Target, dihydrodipicolinate reductase from Rhodobacterales: MMWRSFLIGLLFLATPLQAQSVKLQAHEIEVLLTGNTAVGAWDGAAYRQYFEADGTTIYAQEGARSALGQWRVDAGKDEYQSLWTGDAVWEGWYVMEWDGDFFWVSKTTPPTPFEIVEGQSLVAE

Starting binder, a 120-residue nanobody (VHH): QVQLVESGGGMVQPGGSLRLSCAASGFTIILYAMSWVRRAPGKGPEWVSDITAILATTYYADSVKGRFTISRDNAKNTLYLQMNSLKPEDTALYYCVKKGFSIVDPFDSWGQGTQVTVSS

Structure prediction before any mutation:
Amino acid sequence: MMWRSFLIGLLFLATPLQAQSVKLQAHEIEVLLTGNTAVGAWDGAAYRQYFEADGTTIYAQEGARSALGQWRVDAGKDEYQSLWTGDAVWEGWYVMEWDGDFFWVSKTTPPTPFEIVEGQSLVAE
Amino acid sequence: QVQLVESGGGMVQPGGSLRLSCAASGFTIILYAMSWVRRAPGKGPEWVSDITAILATTYYADSVKGRFTISRDNAKNTLYLQMNSLKPEDTALYYCVKKGFSIVDPFDSWGQGTQVTVSS
């Protein structure tokens, strides 16, 4: 909390152009996700999601079955996309970085923080 | 295991330059924000500079702005601090710091530090 006070100036510059400067480009999203595990929470439930280099993704949520799907990055949109087994439509997300923290961003959800654990780490240690 | 090994310190005259290096192992440097922090004799720690993770945005304390440059070489997994126009006030033990994801304690891992001494 205290060390973030020097970033108040960046928030003061939070215009549409400043918001674009924190969005990851397609190749940056690939570097962040490929071979790594995102850790966060959706609707209060903790999850882990692994991103295999072959385009496979595995979503694990405590108390639920793992979900299997595909993932890709759309270079034209600078957008992470996923297609879950049984679904017909790819869903898209922007990824933003603020002060070293990462966020999933969509039109329908508030920016949702997540962390990266290097490698496959679908079970909390 | 996370390890940070600083090097490049030494003795230099006022107005001189030094380049500090921080070799990182056990993690991929581009995935985390990193900092340089210094501790002068008889004083508490002082933040010097930050670089963010993927976007590599840089920030500097007012006392070093325009004289110091933080950078990294992702292929070598190494963080740098280029220090120019050094002053006696820059004399300190300089630490490389990996920031964590937790907002409670942002300074996750520290190196042992490298000594910079600026004197005539």

All structures and binding effects described here are computed predictions, and none has been measured. Residues are numbered sequentially along each chain, without an antibody numbering scheme.

The site combines a largely nonpolar patch (target Val22, Leu24, Leu32 and Phe102) with an acidic stretch (Glu97, Asp99 and Asp101) and a strand running from Pro113 to Glu118. In the starting model, binder Ile54 and Leu55 of CDR2 rest on the nonpolar patch, and their backbones, like that of Ala53, hydrogen-bond to target Glu97. In CDR1, binder Thr28 and Leu31 meet target Glu118. CDR3 touches both the strand and target Trp3 and Arg4.

## Variant 1: Phe27→His + Ile103→Leu

Binder Phe27 in CDR1 grazes target Glu118, and binder Ile103 in CDR3 lies against target Arg4. Swapped into the starting design, the two substitutions boost predicted binding.

His27 still only grazes Glu118, while Leu103 leaves Arg4 for a light touch on target Asp101. Binder Tyr32 also settles against Glu118. That added contact may help, but neither substitution can be credited separately. Both are carried forward.

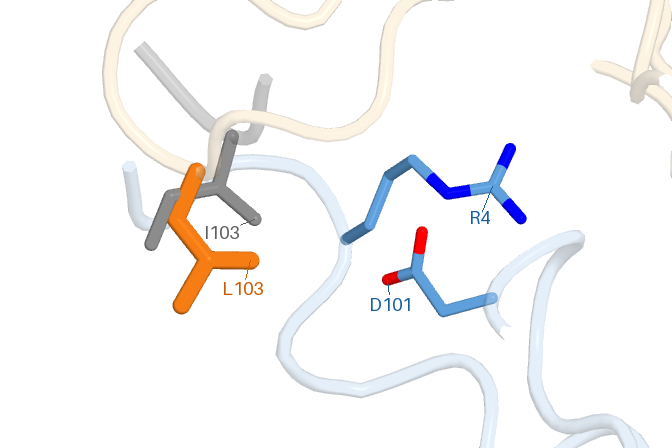
Ile103→Leu near target Arg4 and Asp101, with the old side chain in gray, the new one in orange and target residues in blue. Here and below, any dashes link polar atoms that lie close in one sampled model; the discussion ignores those that don't recur across predictions.

## Variant 2: Thr52→His

Binder Thr52 in CDR2 sits against Asp99 in a target loop. If this substitution were made, binding would probably be severely compromised.

His52 still meets Asp99, but the binder shifts on the target. The imidazole ring may need more room than the compact threonine occupies. Thr52 stays.

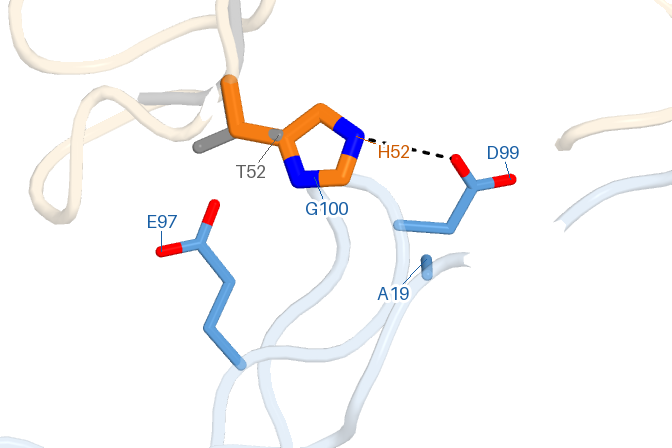
Thr52→His with target Glu97, Asp99 and Gly100, the old binder laid onto the new pose.

## Variant 3: Ile54→Phe

Binder Ile54 in CDR2 nestles among target Leu24, Glu28 and Phe102, with a backbone hydrogen bond to Glu97. The variant's affinity is estimated to be far lower than that of the best design so far.

The binder can no longer be placed reliably, so its new contacts are unknown. Both side chains are hydrophobic, which suggests that the size or flat shape of the ring is the problem. Ile54 is retained.

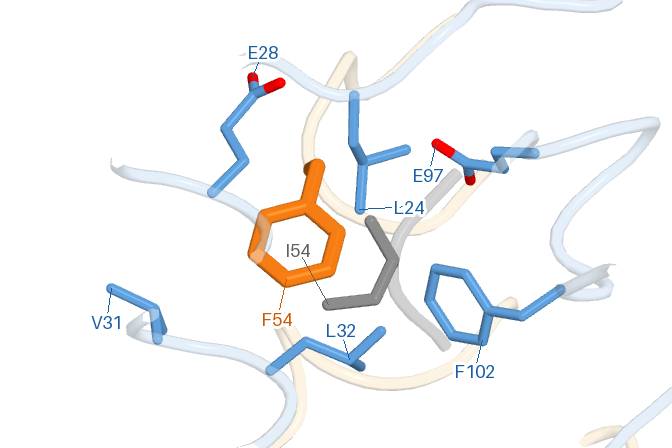
Ile54→Phe among target Leu24, Glu28, Leu32 and Phe102.

## Variant 4: Phe101→Gly + Ser102→Val

In CDR3, binder Phe101 leans on target Asp101, Pro113 and Glu115, while binder Ser102 has no consistent partner. According to the prediction, the pair makes the binder better at holding the target.

The binder repositions, and Gly101 only brushes Glu115. Binder Val102 and Leu103 now form backbone hydrogen bonds to Glu115, Leu103 also rests against it, and binder Val104 reaches target Val39. Flexible glycine and valine, which favors an extended backbone, may together let CDR3 line up along the target strand. Their separate contributions are unknown, and both are carried forward.

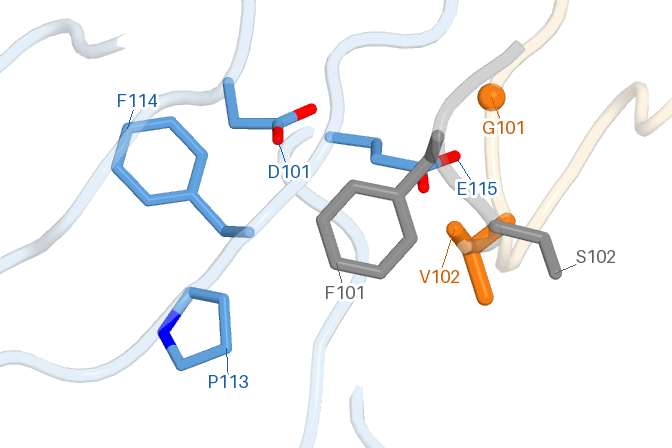
Phe101→Gly + Ser102→Val beside target Asp101, Pro113, Phe114 and Glu115.

## Variant 5: Ser35→Leu + Ile54→Trp

Binder Ser35 in CDR1 lightly touches target Met2. Binder Ile54 contacts target Leu24, Glu28, Leu32 and Phe102 and bonds through its backbone to Glu97. With these substitutions, predicted affinity falls sharply.

No dependable binding arrangement emerges. Crowding by tryptophan would agree with the result for phenylalanine at position 54, although Leu35 could also contribute. Neither is kept.

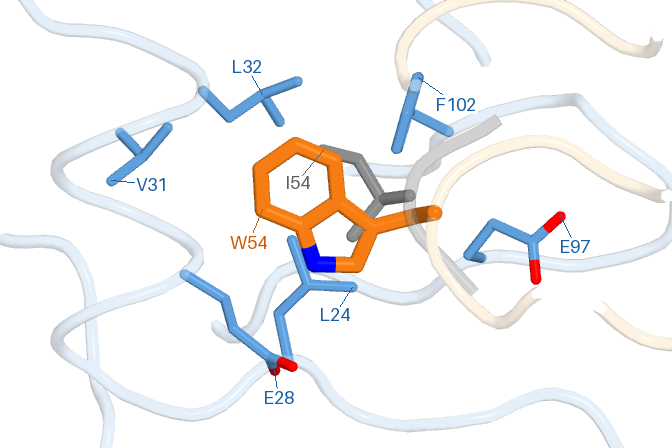
Ile54→Trp among target Leu24, Glu28, Leu32 and Phe102.

## Variant 6: Asp50→Tyr

Binder Asp50 in CDR2 makes marginal contact with target Met2 and Arg4. Introduced into the best design so far, tyrosine does not appreciably alter modelled binding.

Tyr50 lies against target Asp99 and hydrogen-bonds to its backbone. These new contacts bring no clear benefit, perhaps because burying polar groups costs about as much as the interactions return. Asp50 stays.

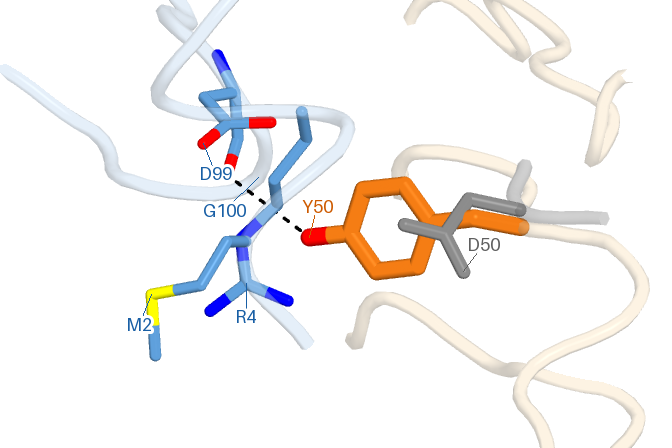
Asp50→Tyr with target Met2, Arg4, Asp99 and Gly100.

## Variant 7: Tyr32→Leu + Leu55→Ile

Binder Tyr32 in CDR1 hydrogen-bonds to the backbone of target Ile116. Binder Leu55 in CDR2 covers target Val22, Leu24 and Glu97, and its backbone bonds to Glu97. If both substitutions were made, binding would probably be much weaker.

Leu32 has no stable target contact. Ile55 keeps the same neighbors but loses the backbone bond, as does binder Ala53. The binder shifts, separating its Leu31 from target Leu32 and its Thr52 from target Asp99. A new hydrogen bond from binder His27 to target Glu118 and new contacts with target Val31 do not compensate. The missing tyrosine hydroxyl, the branching of isoleucine next to the backbone, or both may be responsible. The pair is dropped.

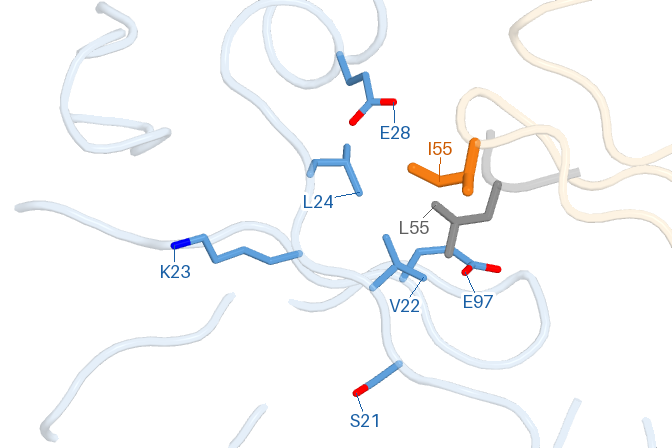
Leu55→Ile beside target Val22, Leu24 and Glu97.

## Variant 8: Val102→Lys

Binder Val102 in CDR3 engages target Glu115 through a backbone hydrogen bond. The lysine variant's affinity is estimated to be lower than that of the best design so far.

Lys102 preserves that bond and adds a salt bridge to target Asp101, so the contacts do not explain the decline. Possibly the ion pair fails to repay the cost of ordering and partly desolvating a long, charged side chain. Val102 stays.

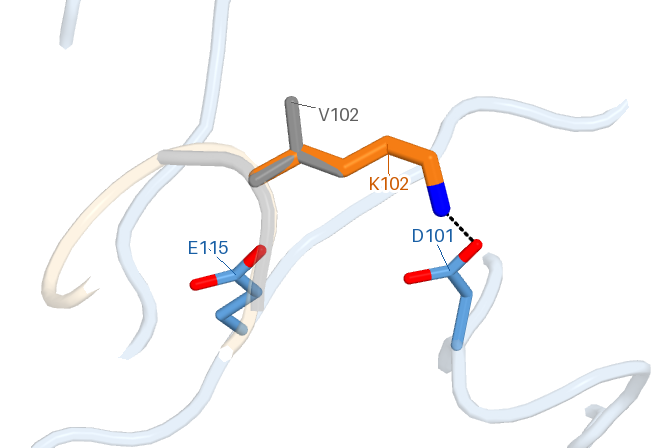
Val102→Lys with target Asp101 and Glu115.

## Variant 9: Leu103→His

Binder Leu103 in CDR3 lies across target Val39, Gly40 and Glu115, with a backbone hydrogen bond to Glu115. According to the prediction, histidine leaves the binder about as good at holding the target.

His103 maintains the bond and the contact with Glu115 but no longer rests on Val39 or Gly40. This suggests some freedom in the side chain as long as the backbone bond survives. Leu103 remains.

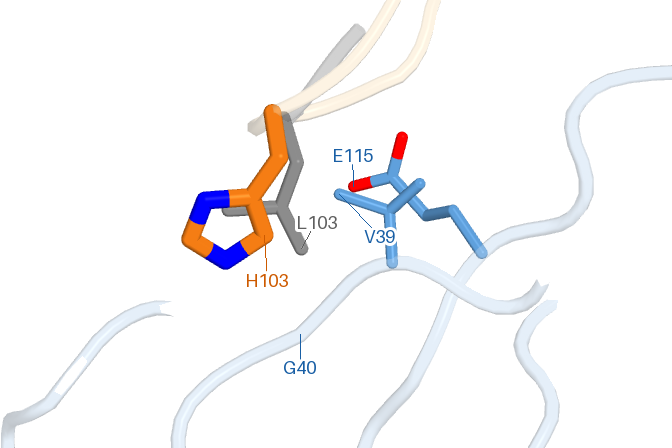
Leu103→His near target Val39, Gly40 and Glu115.

## Variant 10: Ala53→Val + Leu103→Lys

Binder Ala53 in CDR2 touches target Phe102 and bonds through its backbone to Glu97. Binder Leu103 spans target Val39, Gly40 and Glu115. With this pair, computed affinity drops steeply.

The model finds no convincing placement for the binder. Valine may crowd the space beside Phe102, or lysine may suit the surface around Val39 poorly, and this variant cannot distinguish the two. Both are discarded.

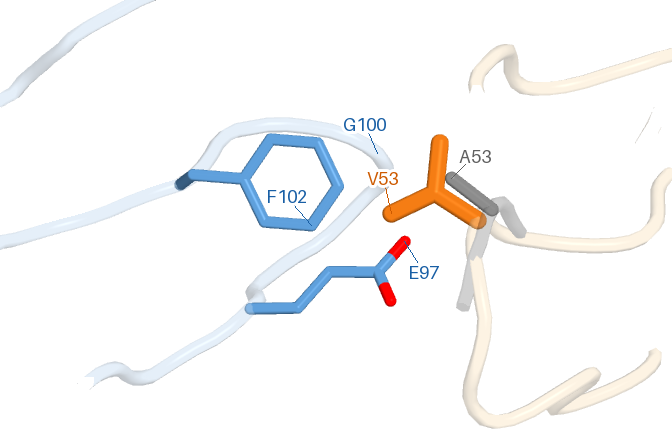
Ala53→Val with target Glu97, Gly100 and Phe102, the variant laid onto the earlier design's pose.

## Variant 11: Leu103→Ile

Binder Leu103, seated on target Val39, Gly40 and Glu115, is exchanged for its isomer. In the best design so far, the swap makes little difference to predicted binding.

Ile103 still contacts Val39 and Glu115 and retains the backbone bond, giving up only Gly40. Similar volume and hydrophobicity probably make the two nearly interchangeable here. The substitution is not adopted.

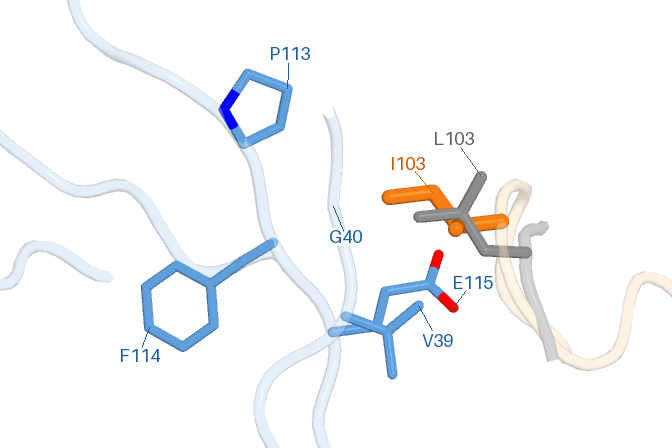
Leu103→Ile near target Val39, Gly40 and Glu115.

## Variant 12: His27→Phe + Leu103→Pro

Binder His27 in CDR1 skims target Glu118. Binder Leu103 contacts target Val39, Gly40 and Glu115 and supplies a backbone bond to Glu115. If these substitutions were made, binding would probably be badly impaired.

The binder's position becomes too uncertain to assign contacts. Proline lacks an amide hydrogen and restricts the backbone, so it could disrupt pairing with the target strand. The return to Phe27 is not tested alone, however, and may share the blame. Neither is kept.

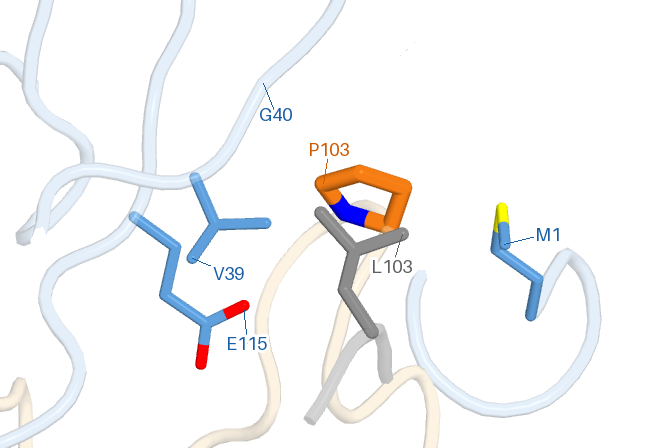
Leu103→Pro near target Val39, Gly40 and Glu115.

## Variant 13: Val104→Ile

Binder Val104 in CDR3 sits against target Val39 and Val117, and its backbone hydrogen-bonds to Glu115. The variant's affinity is estimated to be close to that of the best design so far.

Ile104 keeps these interactions and also leans on Glu115. Binder framework residues Val37, Trp47 and Trp110 pick up target Trp3. The extra carbon seems to fit, but the added contacts yield no clear predicted gain. Val104 stays.

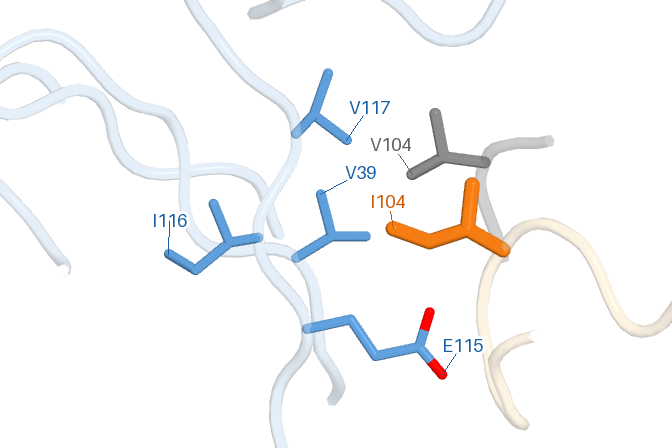
Val104→Ile beside target Val39, Glu115, Ile116 and Val117.

## Variant 14: Ile54→Val + Val102→Lys

Binder Ile54 fits among target Leu24, Glu28, Leu32 and Phe102, and binder Val102 bonds through its backbone to target Glu115. According to the prediction, the pair makes the binder much worse at holding the target.

Val54 has the same partners as isoleucine, including the backbone bond to target Glu97, and Lys102 again forms a salt bridge with target Asp101. Binder Ile30 gains target Val31, while binder Thr52 loses target Asp99. Lys102 alone carries a smaller penalty, so Val54 probably adds to the loss, perhaps by filling its space less completely. Both are dropped.

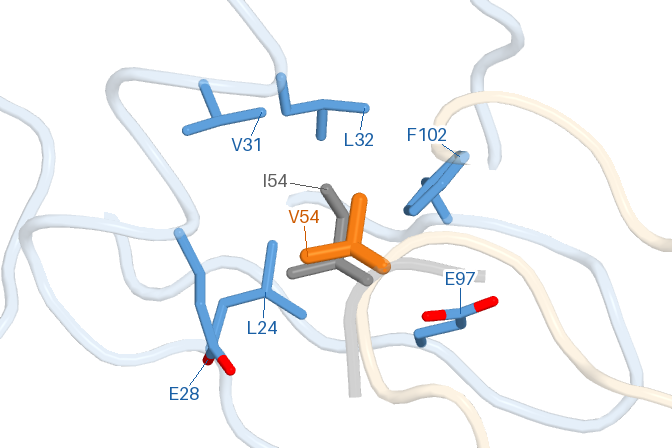
Ile54→Val among target Leu24, Glu28, Leu32 and Phe102.

## Variant 15: Thr52→Ile

Binder Thr52, which rests on target Asp99, gives way to a larger, wholly nonpolar side chain. With this substitution, expected affinity falls a long way.

Ile52 still touches Asp99, but binder Ala53 loses its backbone bond to target Glu97, and binder Ile54 parts from target Leu24. Taken with the histidine result, this suggests that the small size of threonine, and possibly its hydroxyl, helps seat CDR2. Thr52 is retained.

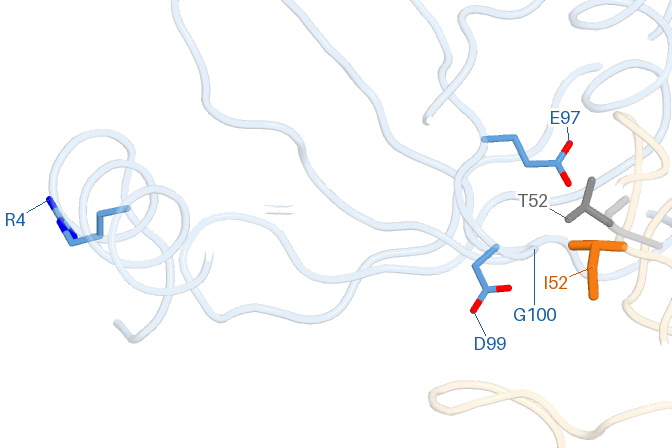
Thr52→Ile with target Arg4, Glu97, Asp99 and Gly100.

## Variant 16: Leu103→Phe

Binder Leu103 covers target Val39, Gly40 and Glu115 and bonds to Glu115 through its backbone. Swapped into the best design so far, phenylalanine boosts predicted binding.

Phe103 preserves all of these interactions and extends to target Pro113 and Phe114. Its broad ring probably covers the surface formed by the two strands more fully than leucine, isoleucine or the smaller, more polar histidine. The substitution is kept.

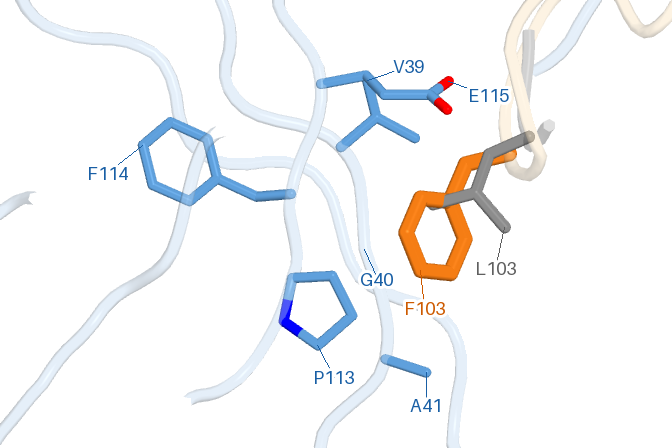
Leu103→Phe with target Val39, Gly40, Pro113, Phe114 and Glu115.

## The resulting design

Variant 16 is the best design overall, with predicted binding far better than at the start and a confidently modelled interface. Its net changes are Phe27→His + Phe101→Gly + Ser102→Val + Ile103→Phe.

Final sequence: QVQLVESGGGMVQPGGSLRLSCAASGHTIILYAMSWVRRAPGKGPEWVSDITAILATTYYADSVKGRFTISRDNAKNTLYLQMNSLKPEDTALYYCVKKGGVFVDPFDSWGQGTQVTVSS

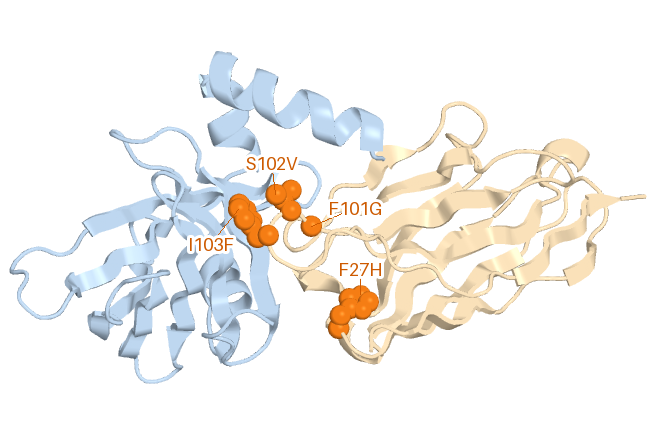
The whole final complex, with the target pale blue, the binder pale orange and side chains that differ from the start as orange spheres.

## What this target wants from a binder

The predictions favor a closely fitted CDR2, with the backbone of binder residues 53 to 55 hydrogen-bonded to target Glu97. Position 52 favors compact threonine beside target Asp99, and position 54 favors isoleucine against target Leu24, Leu32 and Phe102. Small Ala53 and aliphatic Leu55 are safest left alone, though their replacements appear only in pairs. The same holds in CDR1 for Tyr32, which bonds to target Ile116 while binder Thr28 and Leu31 hold target Glu118.

In CDR3, the models favor backbone bonds from residues 102 to 104 to target Glu115, an arrangement seen once Gly101 and Val102 are introduced together. A nonpolar aromatic ring does best at 103, and either valine or isoleucine serves at 104 against target Val39 and Val117.

The predictions argue against larger residues at 52, aromatic rings and probably shorter side chains at 54, lysine at 102 and, less certainly, proline at 103. Although the site is acidic, an added salt bridge or hydrogen bond does not by itself improve predicted binding. Backbone pairing and well-fitted nonpolar side chains appear to matter more.